The target is the bacterial damage-inducible protein DinB. Its site combines several helices with neighboring loops and a strand, presenting aromatic, aliphatic and charged side chains.

Target sequence: MISLELLAKHMAWANQEIYKEIKKLDPEVLNYYVVDREWTVRTIMVHIVTASYLYSQRLQEKPFSKIEFDIEDTNLIDNLLSALESIDRDLIEQVYKDDKEVTFETSKGERSEKISVILSMMIFHATEHRAQIVAALDKNDERSINLDEYSIFGYLRENS

The starting design is a helical minibinder of 70 residues: NDDDEEDRAAFKALFEALGLTSLYAQARFLSKMMDKIEANPASKNDPRAQRLYQRLFKMFALVQFEMVDR

Structure prediction before any mutation:
């Protein structure tokens, strides 16, 4: 049986490393976007964390609770990194559980899914949004972050 | 149920009237409204304020679910 362990650990590492690299850049990069002026680098970085928190709550069978970040805080990225550390650790721990169904509320009502499905959704969600962040940086000629360095092979190189 | 659907329709109409077309803008608006209630000490003992808070919280959750589950 092939496990989700590698994928979950890669996600946690890639989120941390990309956020750390963005922190080194001019803070103006947080205002960059591709098309939707509300969907900025800042907004997407917050969205990855809030989505991960929601999925973590679902996997723990907890009722919805909100997590919020002051988007004007100069320490925003550090606050996001701190939240990711705890949330992603909780998500990785779910890999080792029996793949039972959990029941949770959605915008369309109650839904039940296996833990593996929820973990997979989170992994893909974070991957897609990291790509959107880099696209917004690239469009605005900030090309110091290369997604190829944050692949599975990048993870294995740094953590072997 | 019918009460939940009525609330969703009412909030949808409000969002349209305020020009809040994105899920992100809707979530921020709802969060700001909840913050205003939290910041007012009189709200702790006001049943109307508490009921409004619960409706805002429920709608905020639905907007978050829709944004994440897309």
């Amino acid at each position: 049986m092939i496990s989700l362990e590698l994928l979950a650990k890669h996600m946690a590492w890639a989120n941390q490393e990309i956020y750390k690299e963005i922190k080194k850049l001019d803070p103006e990069v947080l205002n960059y976007y591709v098309v939707d002026r509300e969907w900025t680098v800042r907004t997407i970085m917050v969205h990855i964390v809030t989505a991960s928190y929601l999925y973590s709550q679902r996997l723990q069978e907890k009722p919805f609770s909100k997590i919020e970040f002051d988007i004007e805080d100069t320490n925003l990225i550090d606050n996001l990194l701190s939240a990711l550390e705890s949330i992603d650790r909780d998500l990785i721990e779910q890999v080792y559980k029996d793949d039972k169904e959990v029941t949770f509320e959605t915008s369309k009502g109650e839904r039940s899914e296996k833990i593996s499905v929820i973990l997979s959704m989170m992994i893909f969600h974070a991957t897609e949004h990291r790509a959107q962040i880099v696209a917004a940086l690239d469009k605005n000629d900030e090309r110091s972050i290369n997604l190829d360095e944050y692949s599975i092979f990048g993870y294995l190189r740094e953590n072997s | 149920n019918d009460d939940d659907e009525e609330d969703r329709a009412a909030f949808k109409a409000l969002f349209e009237a305020l020009g809040l077309t994105s899920l992100y803008a809707q979530a921020r608006f709802l969060s700001k409204m909840m913050d205003k209630i939290e910041a007012n000490p009189a709200s702790k003992n006001d049943p109307r304020a508490q009921r409004l808070y619960q409706r805002l919280f429920k709608m905020f959750a639905l907007v978050q679910f829709e944004m994440v589950d897309r």

All structures and binding outcomes here are computational predictions, untested by experiment. Each candidate is made from and compared with the parent sequence, the best design so far, and its swaps are discarded unless noted.

## Candidate 1

Ala25Arg replaces a helix 2 residue that grazes target Glu38, and Val68Met a helix 4 residue resting on target Ala51, Leu54 and Tyr55. With both applied, predicted binding is enhanced, and this becomes the parent sequence. Arg25 forms a salt bridge with target Glu38, while Met68 adds target Arg58 and a backbone hydrogen bond to target His125. Either longer side chain may offset the lost salt bridge between binder Asp69 and target Arg58.

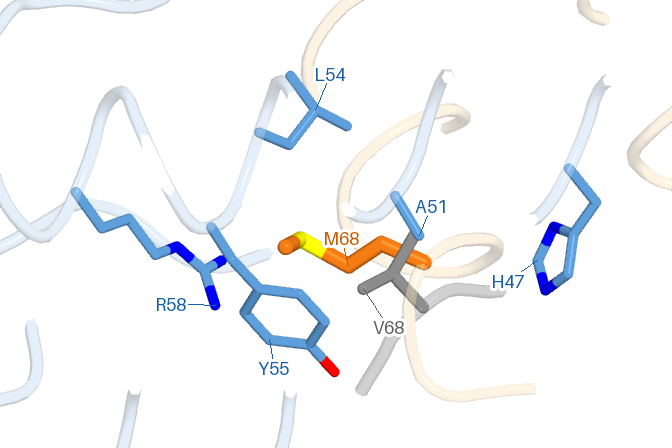
Val68Met is shown with the old side chain gray, the new one orange, and target His47, Ala51, Leu54, Tyr55 and Arg58 blue. Here and below, any dashes link polar atoms that lie close in one sampled model; a bond that most other predictions lack is treated as absent in the text.

## Candidate 2

The binder is changed by Tyr24Thr and Glu38Met in helix 2, where the tyrosine lies against target Thr43 and the glutamate brushes target Lys66. Severe impairment of modelled binding follows. No reliable pose emerges; threonine may be too short to cover this patch.

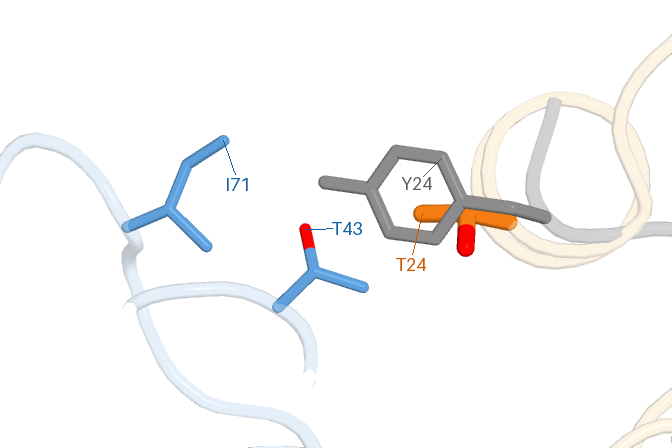
Tyr24Thr is shown with target Thr43 and Ile71.

## Candidate 3

Arg8Gln in helix 1 and Met34Trp in helix 2 alter marginal contacts with target Ser107 and Lys66, respectively. Per the model, affinity falls sharply. Gln8 has no stable partner and Trp34 leans on target Lys66, which does not explain so large a loss.

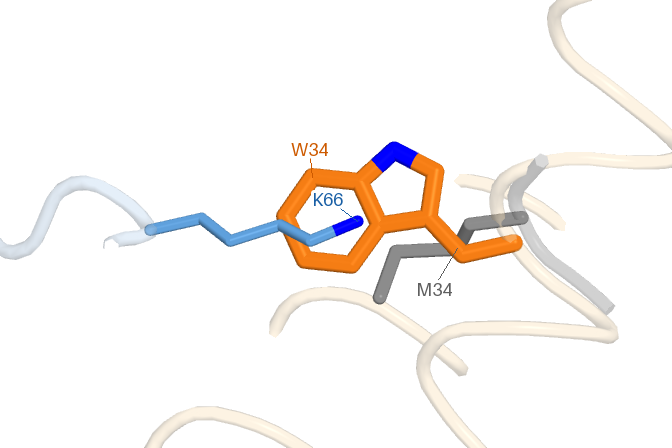
Met34Trp is shown with target Lys66.

## Candidate 4

Ser31His replaces a helix 2 hydrogen-bond partner of target Glu68. Arg70Asn changes the terminal residue, which makes backbone hydrogen bonds with target His47, His125 and His129. Relative to the parent sequence, the predicted association is much weaker. The binder cannot be placed confidently, leaving the cause unresolved.

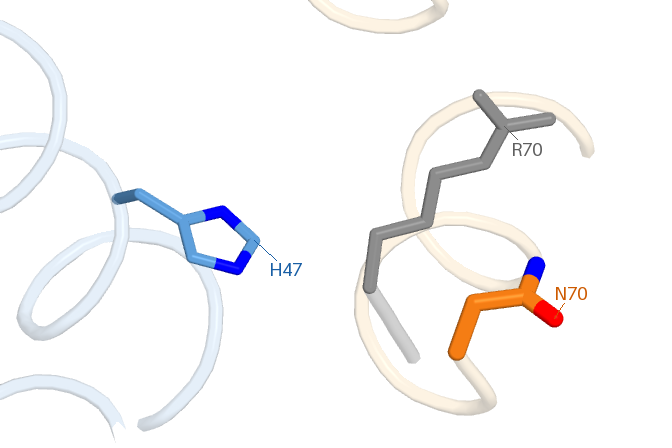
Arg70Asn is shown with target His47.

## Candidate 5

Phe60Lys and Ala61Trp change helix 4 residues that meet target Phe64; the phenylalanine also reaches target Lys66 and Glu68. With these applied, binding is expected to be greatly reduced. No dependable pose forms. The new lysine may repel target Lys66, or tryptophan may crowd target Phe64.

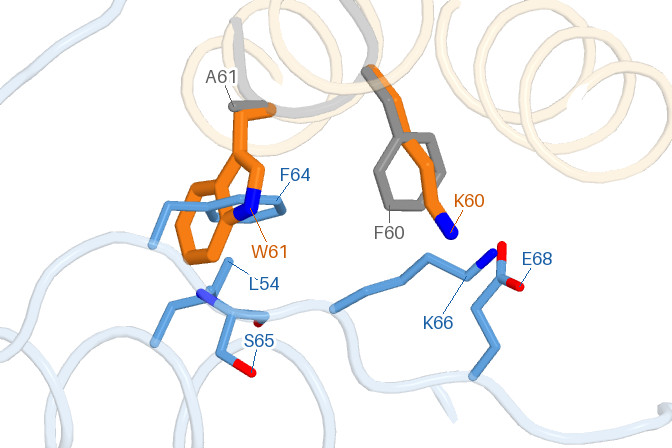
Phe60Lys and Ala61Trp are laid onto the parent's pose beside target Phe64, Lys66 and Glu68.

## Candidate 6

Helix 4 receives Phe65Leu and Glu66Met. The ring spans target Phe64, Glu105, Thr106 and Ser107, while the glutamate skims that serine. The computed result is impaired binding. Met66 settles against target Ser107, but Leu65 loses target Phe64, suggesting that leucine cannot bridge both surfaces.

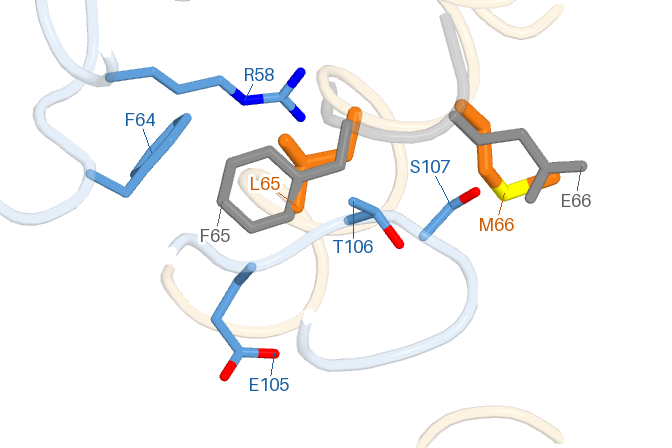
Phe65Leu and Glu66Met are shown with target Phe64, Glu105, Thr106 and Ser107.

## Candidate 7

Phe57Leu and Phe65Gln remove helix 4 rings that contact target Phe64. The model predicts far lower affinity. No trustworthy pose remains, plausibly because aromatic packing around that target residue is lost.

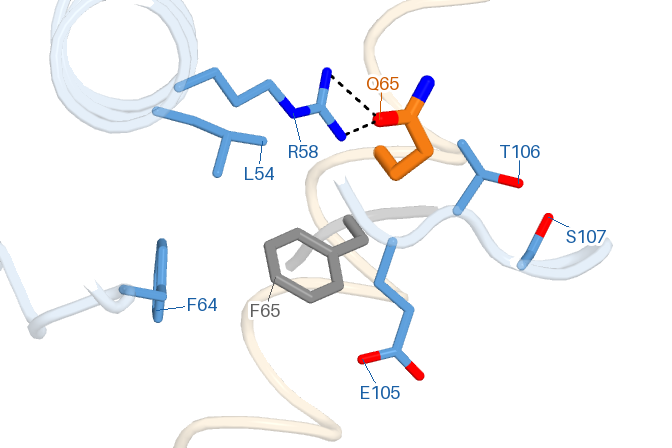
Phe65Gln is shown with target Phe64, Glu105, Thr106 and Ser107.

## Candidate 8

Ser22His alters a loop residue hydrogen-bonded to target Glu38, and Arg70Trp the terminus beside the target's histidines. Compared with the parent sequence, the modelled association weakens drastically. Placement is uncertain, although either bulky ring could disturb a polar contact.

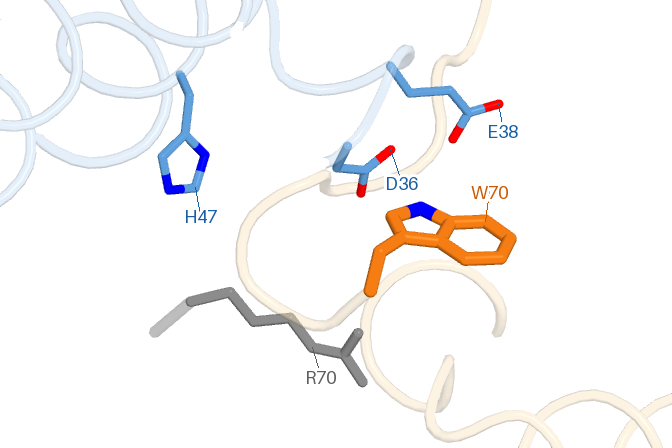
Arg70Trp is laid onto the parent's pose beside target Asp36, Glu38 and His47.

## Candidate 9

Phe60Leu replaces the ring against target Phe64, Lys66 and Glu68, and Glu66Met recurs beside target Ser107. With this pair, predicted binding is reduced. Leu60 loses target Glu68, and Met66 again meets target Ser107. As in candidate 6, binder Met68 leaves target Ala51, so the shared swap may shift helix 4.

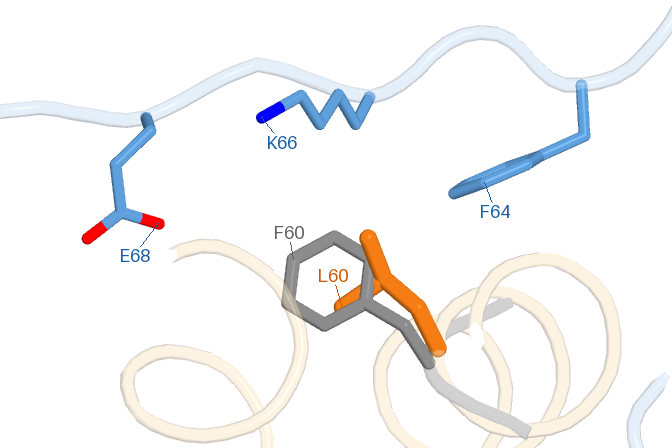
Phe60Leu is shown with target Phe64, Lys66 and Glu68.

## Candidate 10

Phe60Leu now accompanies Arg25Lys, at the salt bridge to target Glu38. What follows for computed binding is impairment. Lys25 keeps the bridge without arginine's packing, and Leu60 again misses target Glu68. Either swap could be responsible.

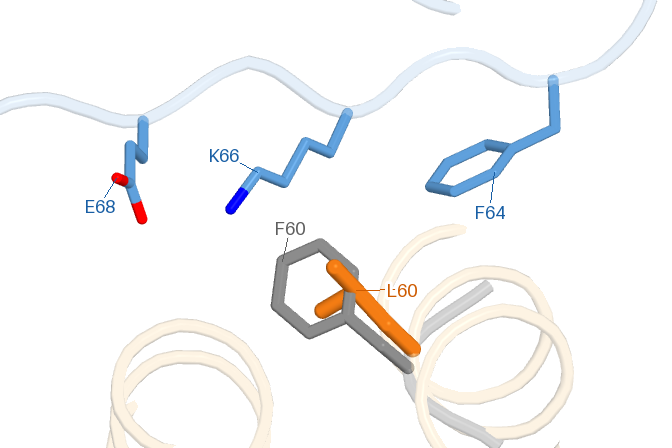
Phe60Leu appears beside target Phe64, Lys66 and Glu68.

## Candidate 11

Phe60Leu is paired with Met68Ala, which shortens the side chain lying across target Ala51, Leu54, Tyr55 and Arg58. Per the model, affinity drops steeply. Ala68 misses target Leu54 and Arg58, and binder Phe65 leaves target Glu105 through Ser107. The loss exceeds those of the other Phe60Leu candidates, which points to an underfilled patch around the alanine.

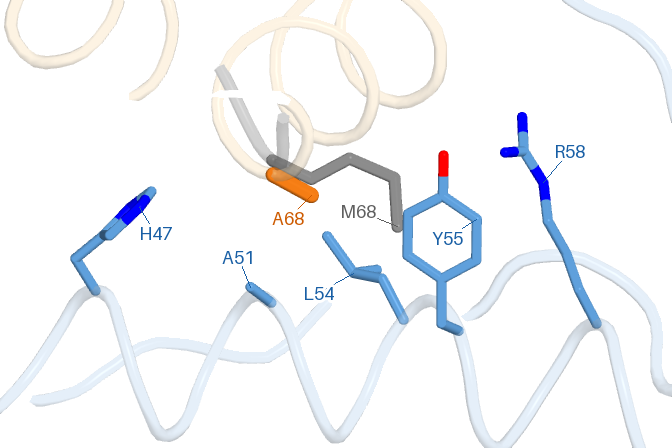
Met68Ala is shown with target Ala51, Leu54, Tyr55 and Arg58.

## Candidate 12

Arg25Leu removes the charge paired with target Glu38, and Phe65Val the ring between target Phe64 and Ser107. Relative to the parent sequence, the expected association is far weaker. Without a reliable pose, lost charge pairing and shorter reach remain possible explanations.

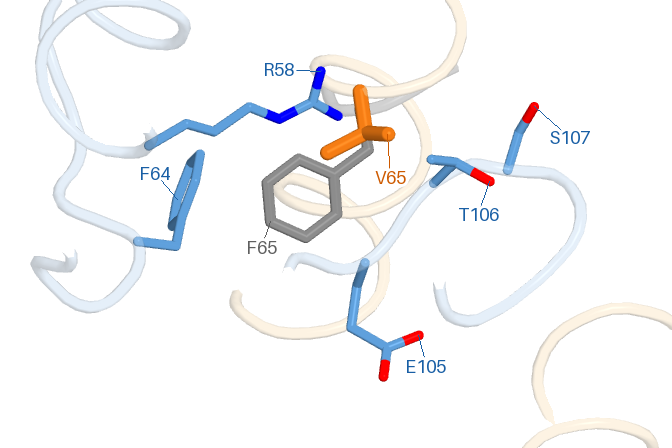
Phe65Val is shown with target Phe64, Glu105, Thr106 and Ser107.

## Candidate 13

Arg28Ser in helix 2 and Gln64Arg in helix 4 change residues touching target Ile71 and Phe64, respectively. With both applied, modelled binding is reduced. Arg64 gains a salt bridge to target Glu68, but Ser28 makes no lasting contact. The new ion pair may not repay the lost packing.

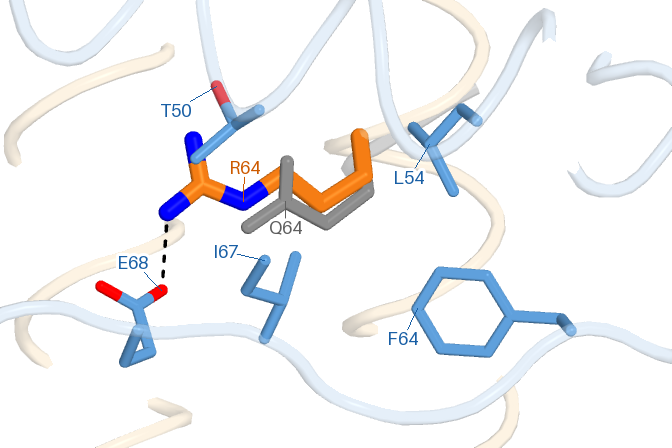
Gln64Arg is shown with target Leu54, Phe64 and Glu68.

## Candidate 14

Helix 4 is changed by Ala61Gln, against target Phe64, and Met67Leu, where methionine only grazes target His47. Enhanced binding is predicted, and both swaps enter the parent sequence. Gln61 keeps the contact, Leu67 sits firmly against target His47, and binder Leu62 gains target Ser107. Branched leucine may fit the histidine ring better, though neither swap is tested alone.

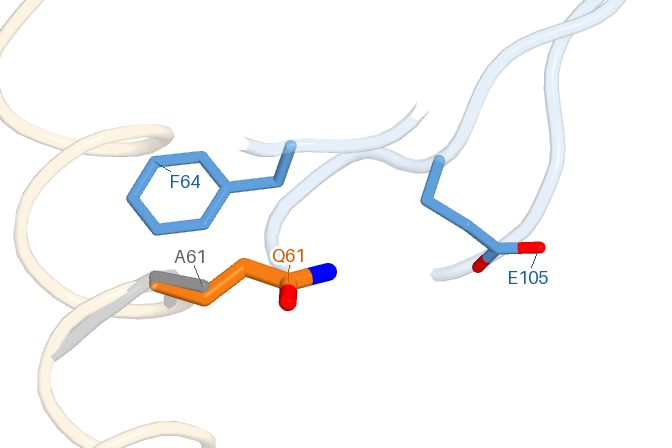
Ala61Gln is shown with target Phe64 and Glu105.

## Candidate 15

Gln61Ile and Glu66Asp alter residues now resting on target Phe64 and Ser107, respectively. The model indicates much lower affinity. Ile61 retains its contact and Asp66 hydrogen-bonds to the serine, but binder Phe60 and Gln64 both leave target Phe64. Both new residues favor helices less than their predecessors and may unsettle helix 4.

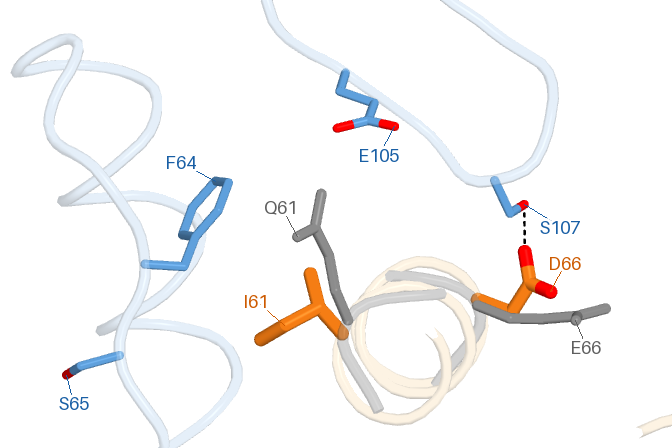
Gln61Ile and Glu66Asp are shown with target Phe64, Ser65, Glu105 and Ser107.

## Candidate 16

Phe60Asp alone puts an acid in place of the ring against target Phe64 and Lys66. The predicted association is about unchanged, and the parent sequence stays. Asp60 forms a salt bridge with target Lys66, while binder Asp35 loses its own. Charge pairing apparently can stand in for the ring's packing.

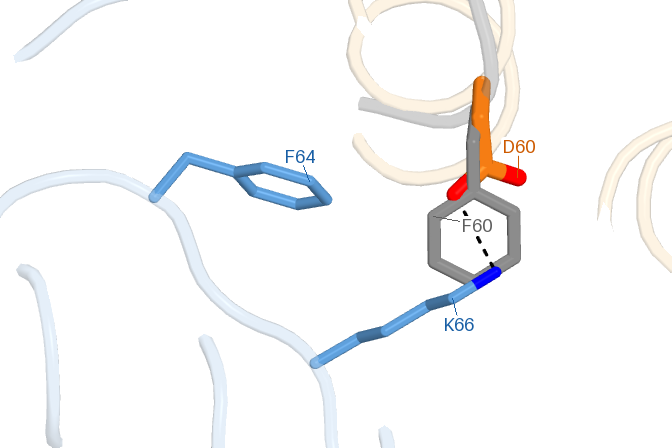
Phe60Asp is shown with target Phe64 and Lys66.

## Candidate 17

Tyr24Leu replaces the helix 2 ring now touching target Glu38 and Thr43. With it applied, computed binding is enhanced, and the swap is carried forward. Leu24 keeps both contacts and adds target Trp39, suggesting that a compact hydrophobic side chain fits better beside the indole.

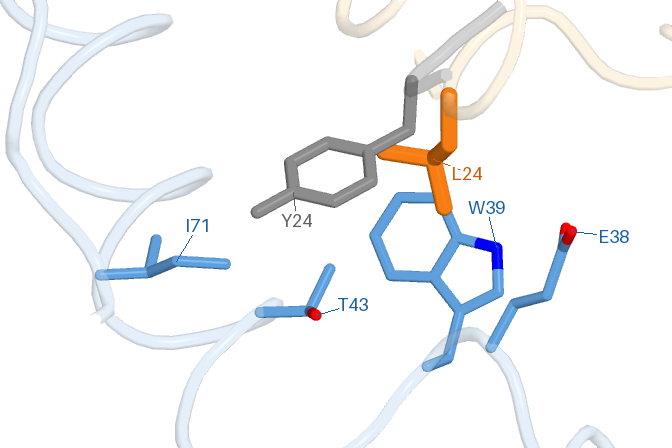
Tyr24Leu is shown with target Glu38, Trp39, Thr43 and Ile71.

## Candidate 18

The binder is changed by Gln64Val, against target Phe64. Strong impairment of predicted binding follows. Val64 keeps that contact, but binder Phe65 loses target Ser107, binder Leu67 loses target His47, and binder Glu38 loses its salt bridge to target Lys66. Beta-branched valine may change how helix 4 sits.

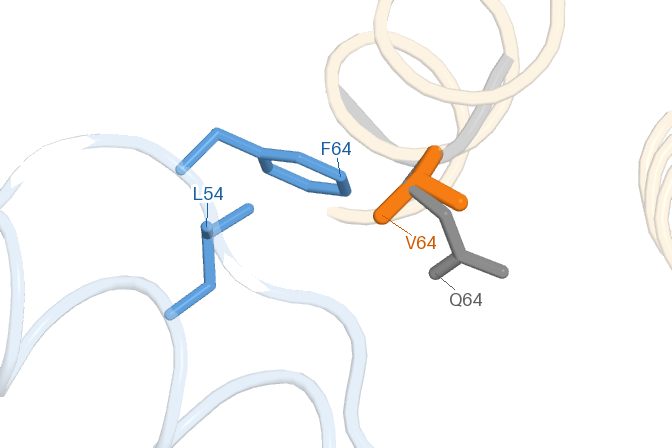
Gln64Val is shown with target Leu54 and Phe64.

## The resulting design

Candidate 17 is the best overall, carrying Tyr24Leu, Ala25Arg, Ala61Gln, Met67Leu and Val68Met. It is predicted to bind far better than the start, through a confidently modelled interface.

Final sequence: NDDDEEDRAAFKALFEALGLTSLLRQARFLSKMMDKIEANPASKNDPRAQRLYQRLFKMFQLVQFELMDR

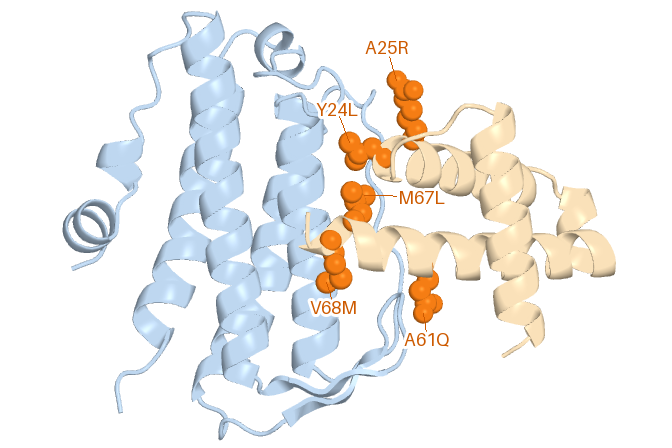
The final complex shows the target pale blue, the binder pale orange, and side chains differing from the start as orange spheres.

## What the target favors

The predictions favor an interface carried by binder helix 4. Binder Phe57 and Phe65 meet target Phe64, with Phe65 also spanning target Glu105 through Ser107. A long hydrophobic Met68 covers target Ala51, Leu54, Tyr55 and Arg58, and Leu67 meets target Trp39 and His47. On helix 2, compact Leu24 suits target Trp39 and Thr43, while cationic Arg25 pairs with target Glu38. Of these preferences, only Leu24 is isolated by a single swap.

Binder position 60 accepts either phenylalanine or aspartate beside target Lys66, and glutamine suits positions 61 and 64. The predictions disfavor valine at binder position 64. Less certainly, because the swaps come in pairs, they also argue against isoleucine or tryptophan at 61, lysine or leucine at 60, smaller side chains at 65 and 68, and replacing the binder's polar Ser22, Ser31, Glu66 or Arg70.